Interviewer: The target is a beta/gamma crystallin 'Greek key' domain-containing protein from Bacillales: MIYNHLGYDLDVRASVNTFYEHINGDGHKYTLLSGESQEYVGDWWNDRISSVRVGPKTLVILFEHRGFKGRIKYLENLGDTPQLFNIHQGWSNDKISSIVTYRLC

The starting binder is a nanobody, numbered sequentially along its chain: DVQLVESGGGLVQAGGSLRLSCAASGFTFMVYLDYWGRQAPGKGREWVSGIDLRGTHTAYAKSVKGRFTISRDNAKNTLYLQMNNLKPEDTALYYCARIYKRGGLEAYWGQGTQVTVSS

Co-folded model of the target and the binder:
């Protein structure tokens, strides 16, 4: 654990968000650090993401179309440990093409 | 009652600049994120730029990165979008939105301000 000179924890394990092919964190996966975004998740991942493990203190915004367009789904984790969300229900089932992540509080 | 009111839109020639403002009021809840979106005639809504509550994290759509700058002034409860080097394809109704927690997570959108860029 690394501290900066202001006493705040500089987390060397940075808040990590993991995107999964199948529900319950199964199948192929990739990661984004909180604060990163994707205007397009790529041809393989387009319309394939079924669950997301959202890192601590992070808001993940899922978009229906590439370029941050279409319908929006928000996945919020205010906790100190990663939290898994299944997104297979509703409009977001295999419809995610772009993603924004934000560090909360 | 919560309210978001956009201003600063107008007609501008290509290459010009505009600064949009979004005044927020009535939000007595925890605010997570503000963003600007836009909607061109006959097209779907497009997310343009977002900023967290503290102003430490910003993100931009590729089409505006390097030309637009989002900022906020928490003392004035106001969100800004500085738009430089405007292009005809930037023509749209620009709206701000706020993501906040009132029990569950909610989003509120303003009515928007029109930006028209002539060639």
């Amino acid at each position: 654990m690394i501290y900066n000179h202001l006493g705040y924890d500089l987390d060397v394990r940075a808040s990590v968000n993991t995107f999964y092919e199948h529900i319950n964190g199964d199948g192929h996966k990739y990661t984004l650090l909180s604060g990163e975004s994707q205007e397009y998740v790529g041809d393989w991942w387009n319309d394939r993401i079924s669950s997301v493990r959202v890192g601590p203190k992070t808001l993940v915004i899922l978009f229906e179309h590439r370029g941050f367009k279409g319908r929006i789904k928000y996945l919020e984790n205010l906790g100190d440990t990663p939290q898994l969300f299944n997104i297979h229900q509703g409009w977001s089932n295999d419809k995610i093409s772009s993603i924004v992540t934000y560090r909360l509080c | 009652d919560v309210q978001l009111v956009e201003s600063g839109g107008g007609l501008v020639q290509a290459g010009g600049s505009l600064r949009l403002s979004c005044a927020a009021s009535g939000f007595t809840f925890m605010v997570y994120l503000d963003y600007w979106g836009r909607q061109a005639p006959g097209k779907g809504r497009e997310w343009v730029s977002g900023i967290d509550l503290r102003g430490t994290h910003t993100a931009y759509a590729k089409s505006v990165k390097g030309r637009f700058t989002i900022s906020r002034d928490n003392a004035k409860n106001t969100l800004y979008l500085q738009m430089n080097n405007l292009k005809p394809e930037d023509t749209a109704l620009y709206y701000c939105a706020r993501i906040y927690k009132r029990g569950g997570l909610e989003a509120y959108w303003g009515q928007g301000t029109q930006v028209t860029v002539s060639s």

How does it sit?

Designer: All structures and binding effects here are computed, not measured. The nanobody lies across the target's strands and adjoining loops. Its framework Trp47 rests against target Phe63, Phe68, Val100 and Tyr102, and CDR2 also meets that tyrosine. CDR1 and CDR3 cover target Leu59, Tyr74, Glu76, Leu78 and Leu104.

Interviewer: The first design changes binder Asp52 to Met and Ile99 to Phe. What happens?

Designer: Asp52 in CDR2 grazes target Tyr102 and Arg103, while Ile99 in CDR3 lies against target Leu59 and Tyr74. Predicted binding is reduced, and the binder's placement becomes uncertain. The phenyl ring may be too bulky, though either edit could be responsible.

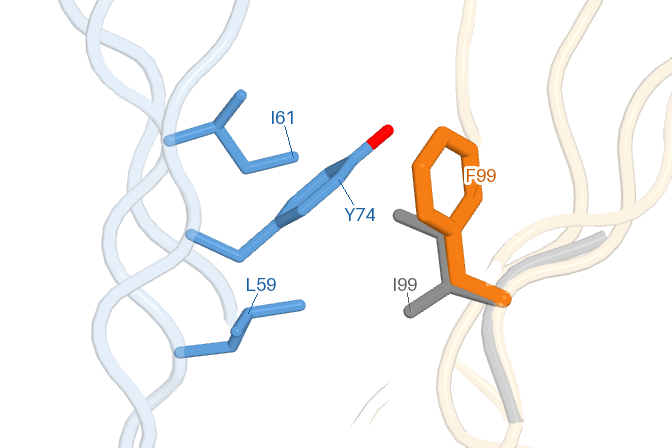
Binder Ile99 to Phe is overlaid on the earlier pose, with the old side chain gray, the new one orange, and target Leu59, Ile61 and Tyr74 blue. The close-ups each come from a single predicted structure, whose polar contacts are dashed; the text counts only contacts that most of the models share.

Interviewer: What about binder Tyr35 to Arg with Gly50 to Asp?

Designer: Tyr35 in CDR1 brushes target Ile72 and Tyr74, and the backbone of Gly50 in CDR2 hydrogen-bonds to target Tyr102. This design scores below the start, with no reliable pose. Both edits bring charge to a largely hydrophobic surface, which probably suits it poorly.

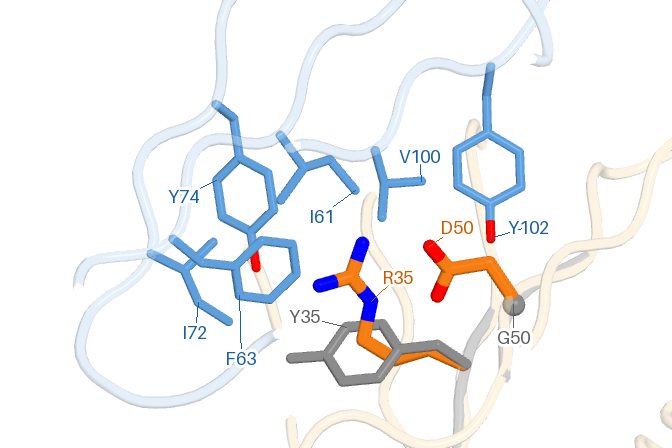
Binder Tyr35 to Arg and Gly50 to Asp are overlaid on the earlier pose, near target Ile72, Tyr74 and Tyr102.

Interviewer: And binder Met30 to Asp with Lys101 to Tyr?

Designer: Met30 in CDR1 has no consistent partner, while Lys101 in CDR3 forms a salt bridge with target Glu76. The pair is predicted to weaken binding, so the start remains the best design so far. The new contacts are uncertain, but tyrosine lacks the charge for that bridge, a plausible cause.

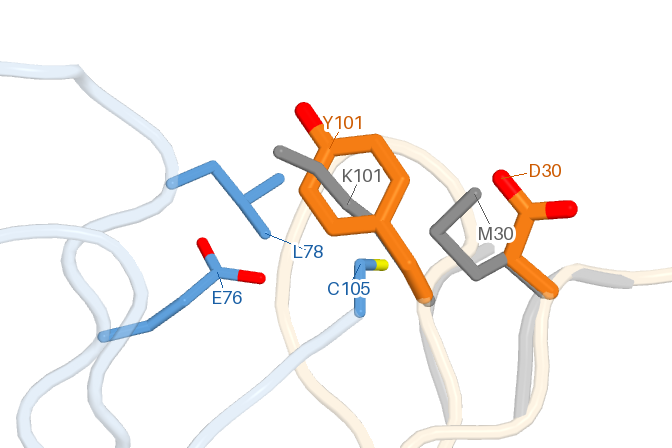
Binder Lys101 to Tyr and Met30 to Asp are overlaid on the earlier pose, with target Glu76, Leu78 and Cys105.

Interviewer: How about binder Leu33 to Val with Asp52 to Asn?

Designer: Leu33 in CDR1 touches target Leu59 and Tyr102, and Asp52 has only its glancing contacts. Predicted binding is improved, and both edits carry forward. Val33 keeps the same partners, while Asn52 settles against target Tyr102 and hydrogen-bonds to the backbone of target Arg103. Binder Leu105 loses contact with target Glu76. An amide can donate a hydrogen bond where a carboxylate cannot, which may help, though neither edit is tested alone.

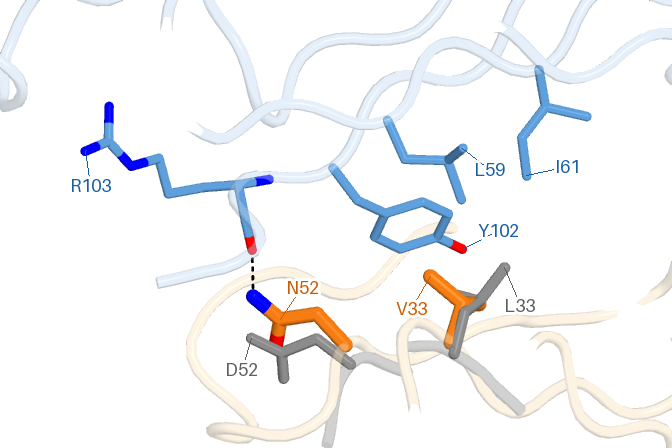
Binder Leu33 to Val and Asp52 to Asn appear with target Leu59, Tyr102 and Arg103.

Interviewer: What does binder Gly50 to Glu do?

Designer: Gly50 still has its backbone bond to target Tyr102. The edit brings a large predicted loss and leaves the pose unresolved. There is probably little room for a side chain here, especially a charged one.

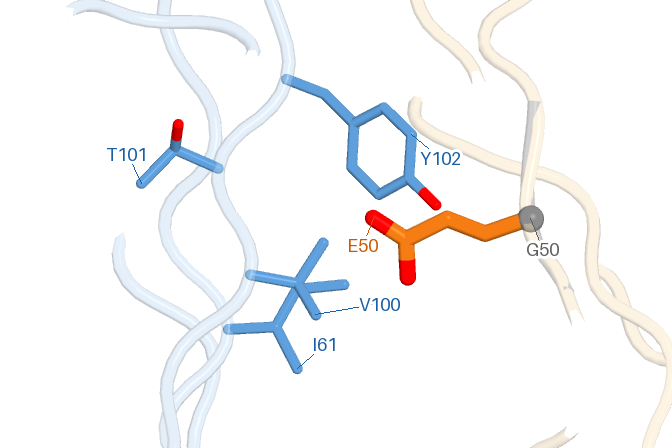
Binder Gly50 to Glu is overlaid on the earlier pose, near target Val100, Thr101 and Tyr102.

Interviewer: And binder Arg54 to Tyr with Ile99 to Leu?

Designer: Arg54 in CDR2 leans on target Cys105, and Ile99 on target Leu59 and Tyr74. The result scores far below the best design so far and cannot be placed reliably. Leucine's different branching might fit poorly, or losing the arginine might matter.

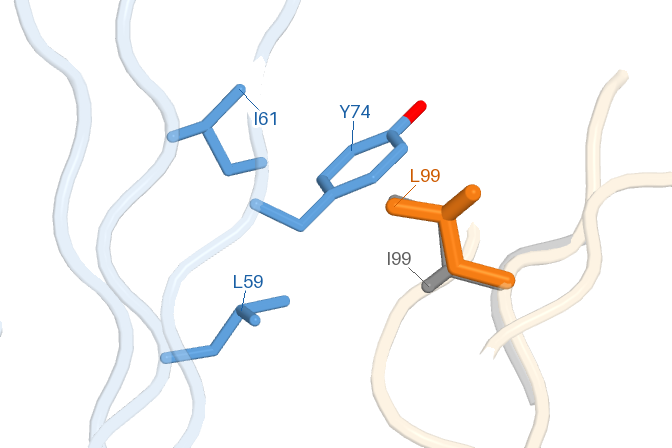
Binder Ile99 to Leu is overlaid on the earlier pose, beside target Leu59, Ile61 and Tyr74.

Interviewer: What about binder Ile51 to Leu?

Designer: Ile51 in CDR2 only skims target Tyr102. Predicted binding is greatly reduced, with no dependable pose. So faint a contact does not explain that; perhaps isoleucine supports the shape of CDR2.

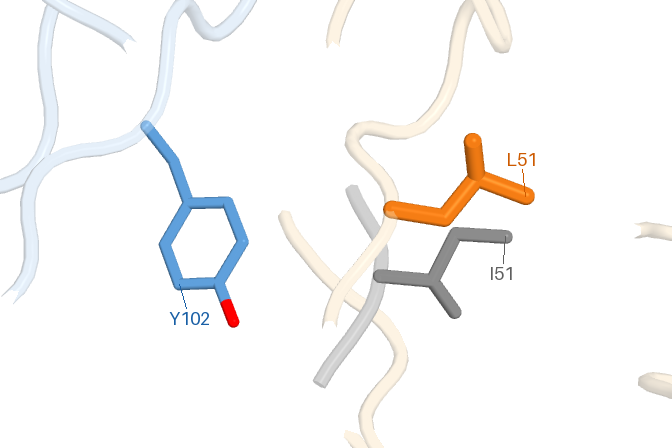
Binder Ile51 to Leu is shown with target Tyr102.

Interviewer: Next come binder Tyr32 to Ala and Lys101 to Arg. How do they fare?

Designer: Tyr32 in CDR1 hydrogen-bonds to target Glu76 and lies against it and target Leu78 and Leu104. Lys101 pairs with the same glutamate. Together the edits are predicted to strengthen binding, and both are kept. Ala32 makes little contact, but Arg101 retains the salt bridge and also presses against target Glu76 and Leu78, so its broader charged group may be what helps.

Elsewhere, binder Trp47 gains packing and a hydrogen bond with target Tyr102, and binder Thr56 bonds to the backbone of target Cys105. Binder Gly50 loses its hydrogen bond, and binder Ile99 leaves target Leu59.

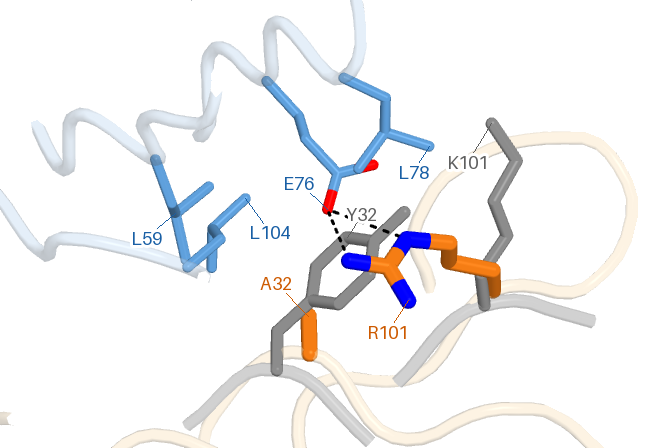
Binder Tyr32 to Ala and Lys101 to Arg appear with target Glu76, Leu78 and Leu104.

Interviewer: What follows from binder Gly50 to Asp with Thr56 to Lys?

Designer: Gly50 now just brushes target Tyr102, and Thr56 in CDR2 has that new bond to target Cys105. There is a large predicted loss, and the placement is unclear. Either edit could contribute, but every design with an acidic residue at binder position 50 has fallen behind.

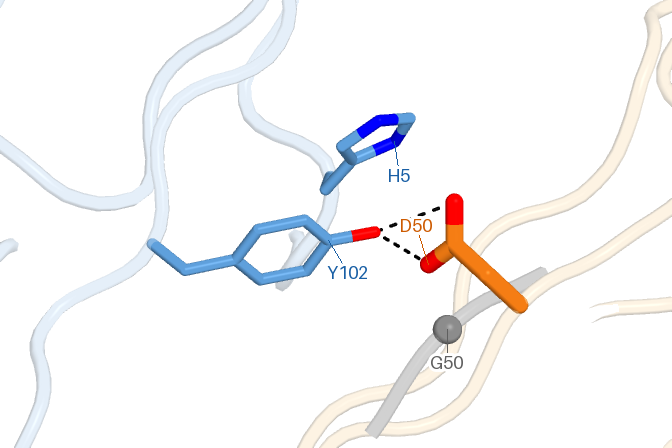
Binder Gly50 to Asp is shown with target His5 and Tyr102.

Interviewer: And binder Leu105 to Gln with Ala107 to Lys?

Designer: Both CDR3 residues rest on target Tyr74, and Leu105 again touches target Glu76. This scores far below the best design so far, without a trustworthy pose. The aromatic ring probably favors nonpolar neighbors, though the two effects cannot be separated.

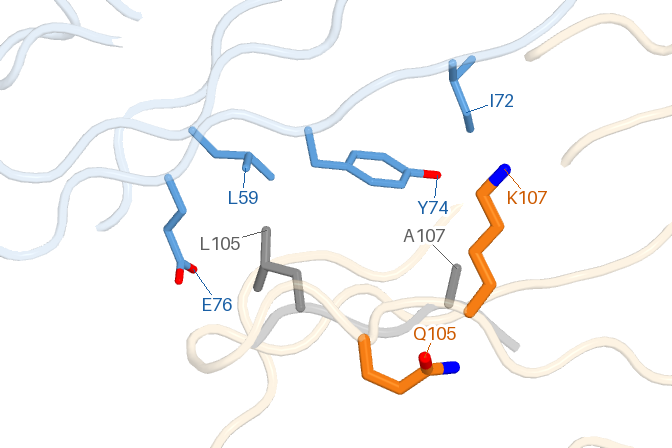
Binder Leu105 to Gln and Ala107 to Lys appear with target Ile72, Tyr74 and Glu76.

Interviewer: How about binder Val33 to Leu with His57 to Phe?

Designer: Val33 contacts target Leu59 and Tyr102, and His57 in CDR2 meets target Gly35, Tyr102 and Arg103. Predicted binding is sharply reduced, and the new contacts are unresolved. The starting design accommodates Leu33, so I suspect the loss of histidine's smaller, polar ring.

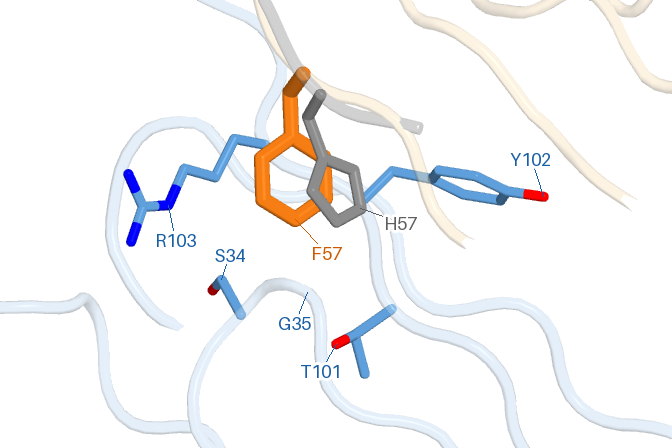
Binder His57 to Phe is shown with target Gly35, Tyr102 and Arg103.

Interviewer: What about binder Thr56 to Phe with His57 to Leu?

Designer: Thr56 bonds to the backbone of target Cys105, and His57 sits against target Gly35, Tyr102 and Arg103. The pair is predicted to weaken binding greatly, and no clear pose emerges. This part of CDR2 may need polar side chains, although neither position is isolated.

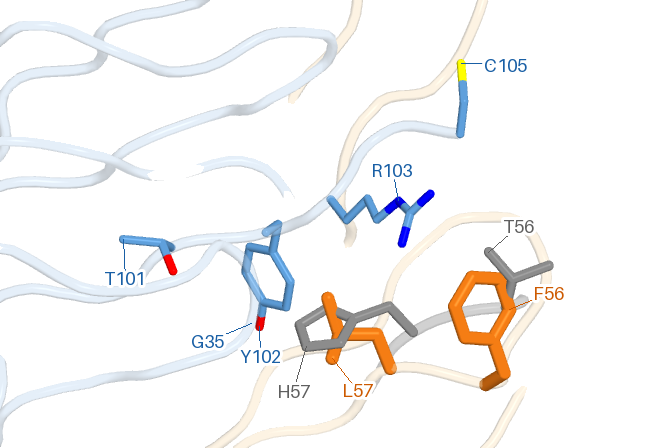
Binder His57 to Leu and Thr56 to Phe appear with target Gly35, Tyr102, Arg103 and Cys105.

Interviewer: What does binder Arg101 to Lys do alone?

Designer: Arg101 forms the salt bridge with target Glu76 and lies along it and target Leu78. The edit gives a large predicted loss and an uncertain pose. Lysine serves earlier alongside binder Tyr32, but with alanine there, positive charge alone seems insufficient.

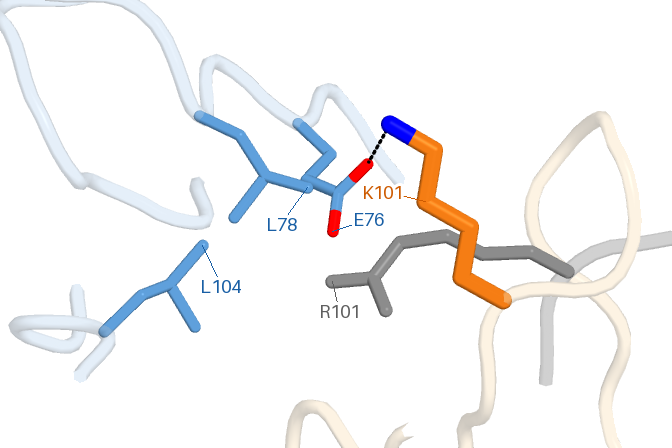
Binder Arg101 to Lys is shown with target Glu76, Leu78 and Leu104.

Interviewer: And binder Val33 to Glu with Ile99 to Lys?

Designer: Val33 covers target Leu59 and Tyr102, and Ile99 touches target Tyr74. The design scores far below the best design so far, with no settled placement. Burying charges against this hydrophobic patch is probably costly.

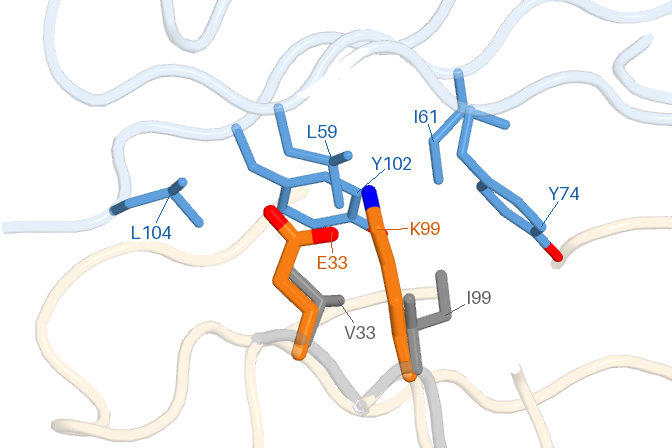
Binder Val33 to Glu and Ile99 to Lys are overlaid on the earlier pose, near target Leu59, Tyr74 and Tyr102.

Interviewer: How does binder Ile99 to Val fare?

Designer: Ile99 rests on target Tyr74. Shortening it gives a predicted gain, and the edit carries forward. Val99 keeps that contact, while binder Trp47 loses its packing against target Tyr102. The contacts do not explain the gain, though a smaller side chain with the same branching may fit more easily.

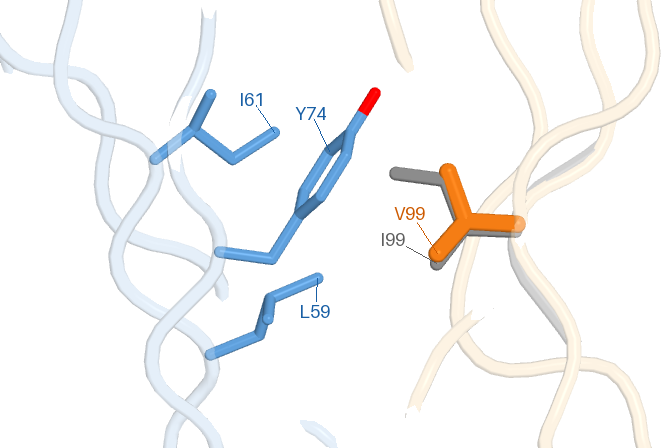
Binder Ile99 to Val appears with target Leu59, Ile61 and Tyr74.

Interviewer: With that valine in place, what about binder Arg101 to Lys?

Designer: Arg101 still lies against target Glu76 and Leu78, pairing with the glutamate. Predicted binding is greatly reduced, so arginine stays. Lys101 keeps the salt bridge but loses the packing, which suggests that arginine's shape matters as well as its charge.

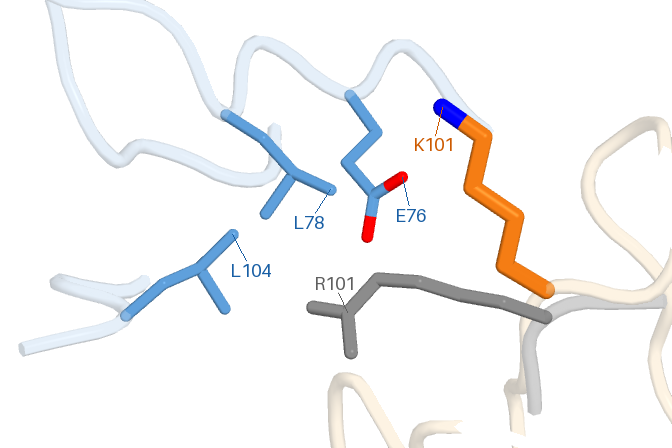
Binder Arg101 to Lys appears beside target Glu76, Leu78 and Leu104.

Interviewer: And binder Ala32 to Leu?

Designer: Ala32 scarcely reaches target Leu59, Glu76 and Leu104. This design scores above the best design so far, and the edit is kept. Leu32 nestles against target Glu76, Leu78 and Leu104, probably restoring nonpolar contact that the original tyrosine supplied.

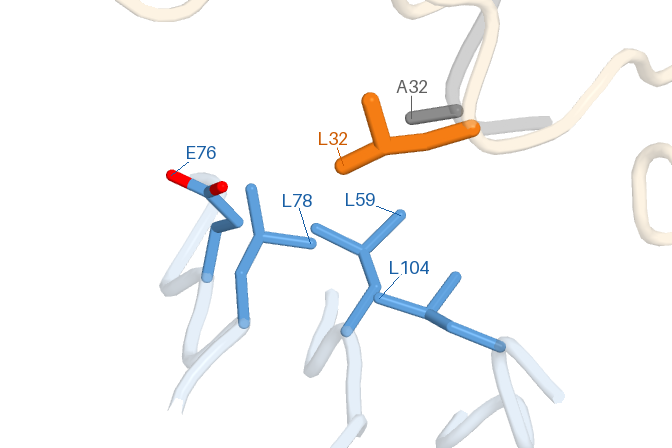
Binder Ala32 to Leu is shown with target Leu59, Glu76, Leu78 and Leu104.

Interviewer: Which design is best overall?

Designer: The one with that leucine added: DVQLVESGGGLVQAGGSLRLSCAASGFTFMVLVDYWGRQAPGKGREWVSGINLRGTHTAYAKSVKGRFTISRDNAKNTLYLQMNNLKPEDTALYYCARVYRRGGLEAYWGQGTQVTVSS

Relative to the start, it carries Tyr32 to Leu, Leu33 to Val, Asp52 to Asn, Ile99 to Val and Lys101 to Arg. It scores far above the start, and its interface is predicted with confidence.

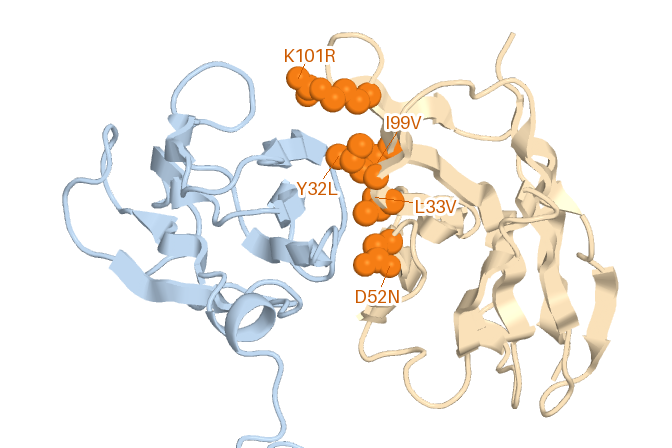
The whole final complex has the target pale blue, the binder pale orange, and side chains that differ from the start as orange spheres.

Interviewer: What does this target want from a binder?

Designer: The predictions favor compact nonpolar side chains over its strands: binder Val33 on target Leu59 and Tyr102, and binder Val99, Leu105 and Ala107 around target Tyr74. At target Glu76 and Leu78, they favor binder Arg101, which supplies both charge and packing, with Leu32 beside it.

Binder Trp47, never varied, covers the aromatic patch at target Phe63 and Phe68. Along the target's C-terminal stretch, polar CDR2 residues appear preferred, although the evidence comes from paired edits. Binder Asn52 and Thr56 bond to the target's backbone there, and binder His57 lies alongside.

The predictions argue for keeping binder Gly50 and Ile51, and against lysine at 101, at least beside Ala32. They also suggest avoiding extra bulk at binder position 99, hydrophobic replacements at 56 and 57, and new charges over the target's hydrophobic face.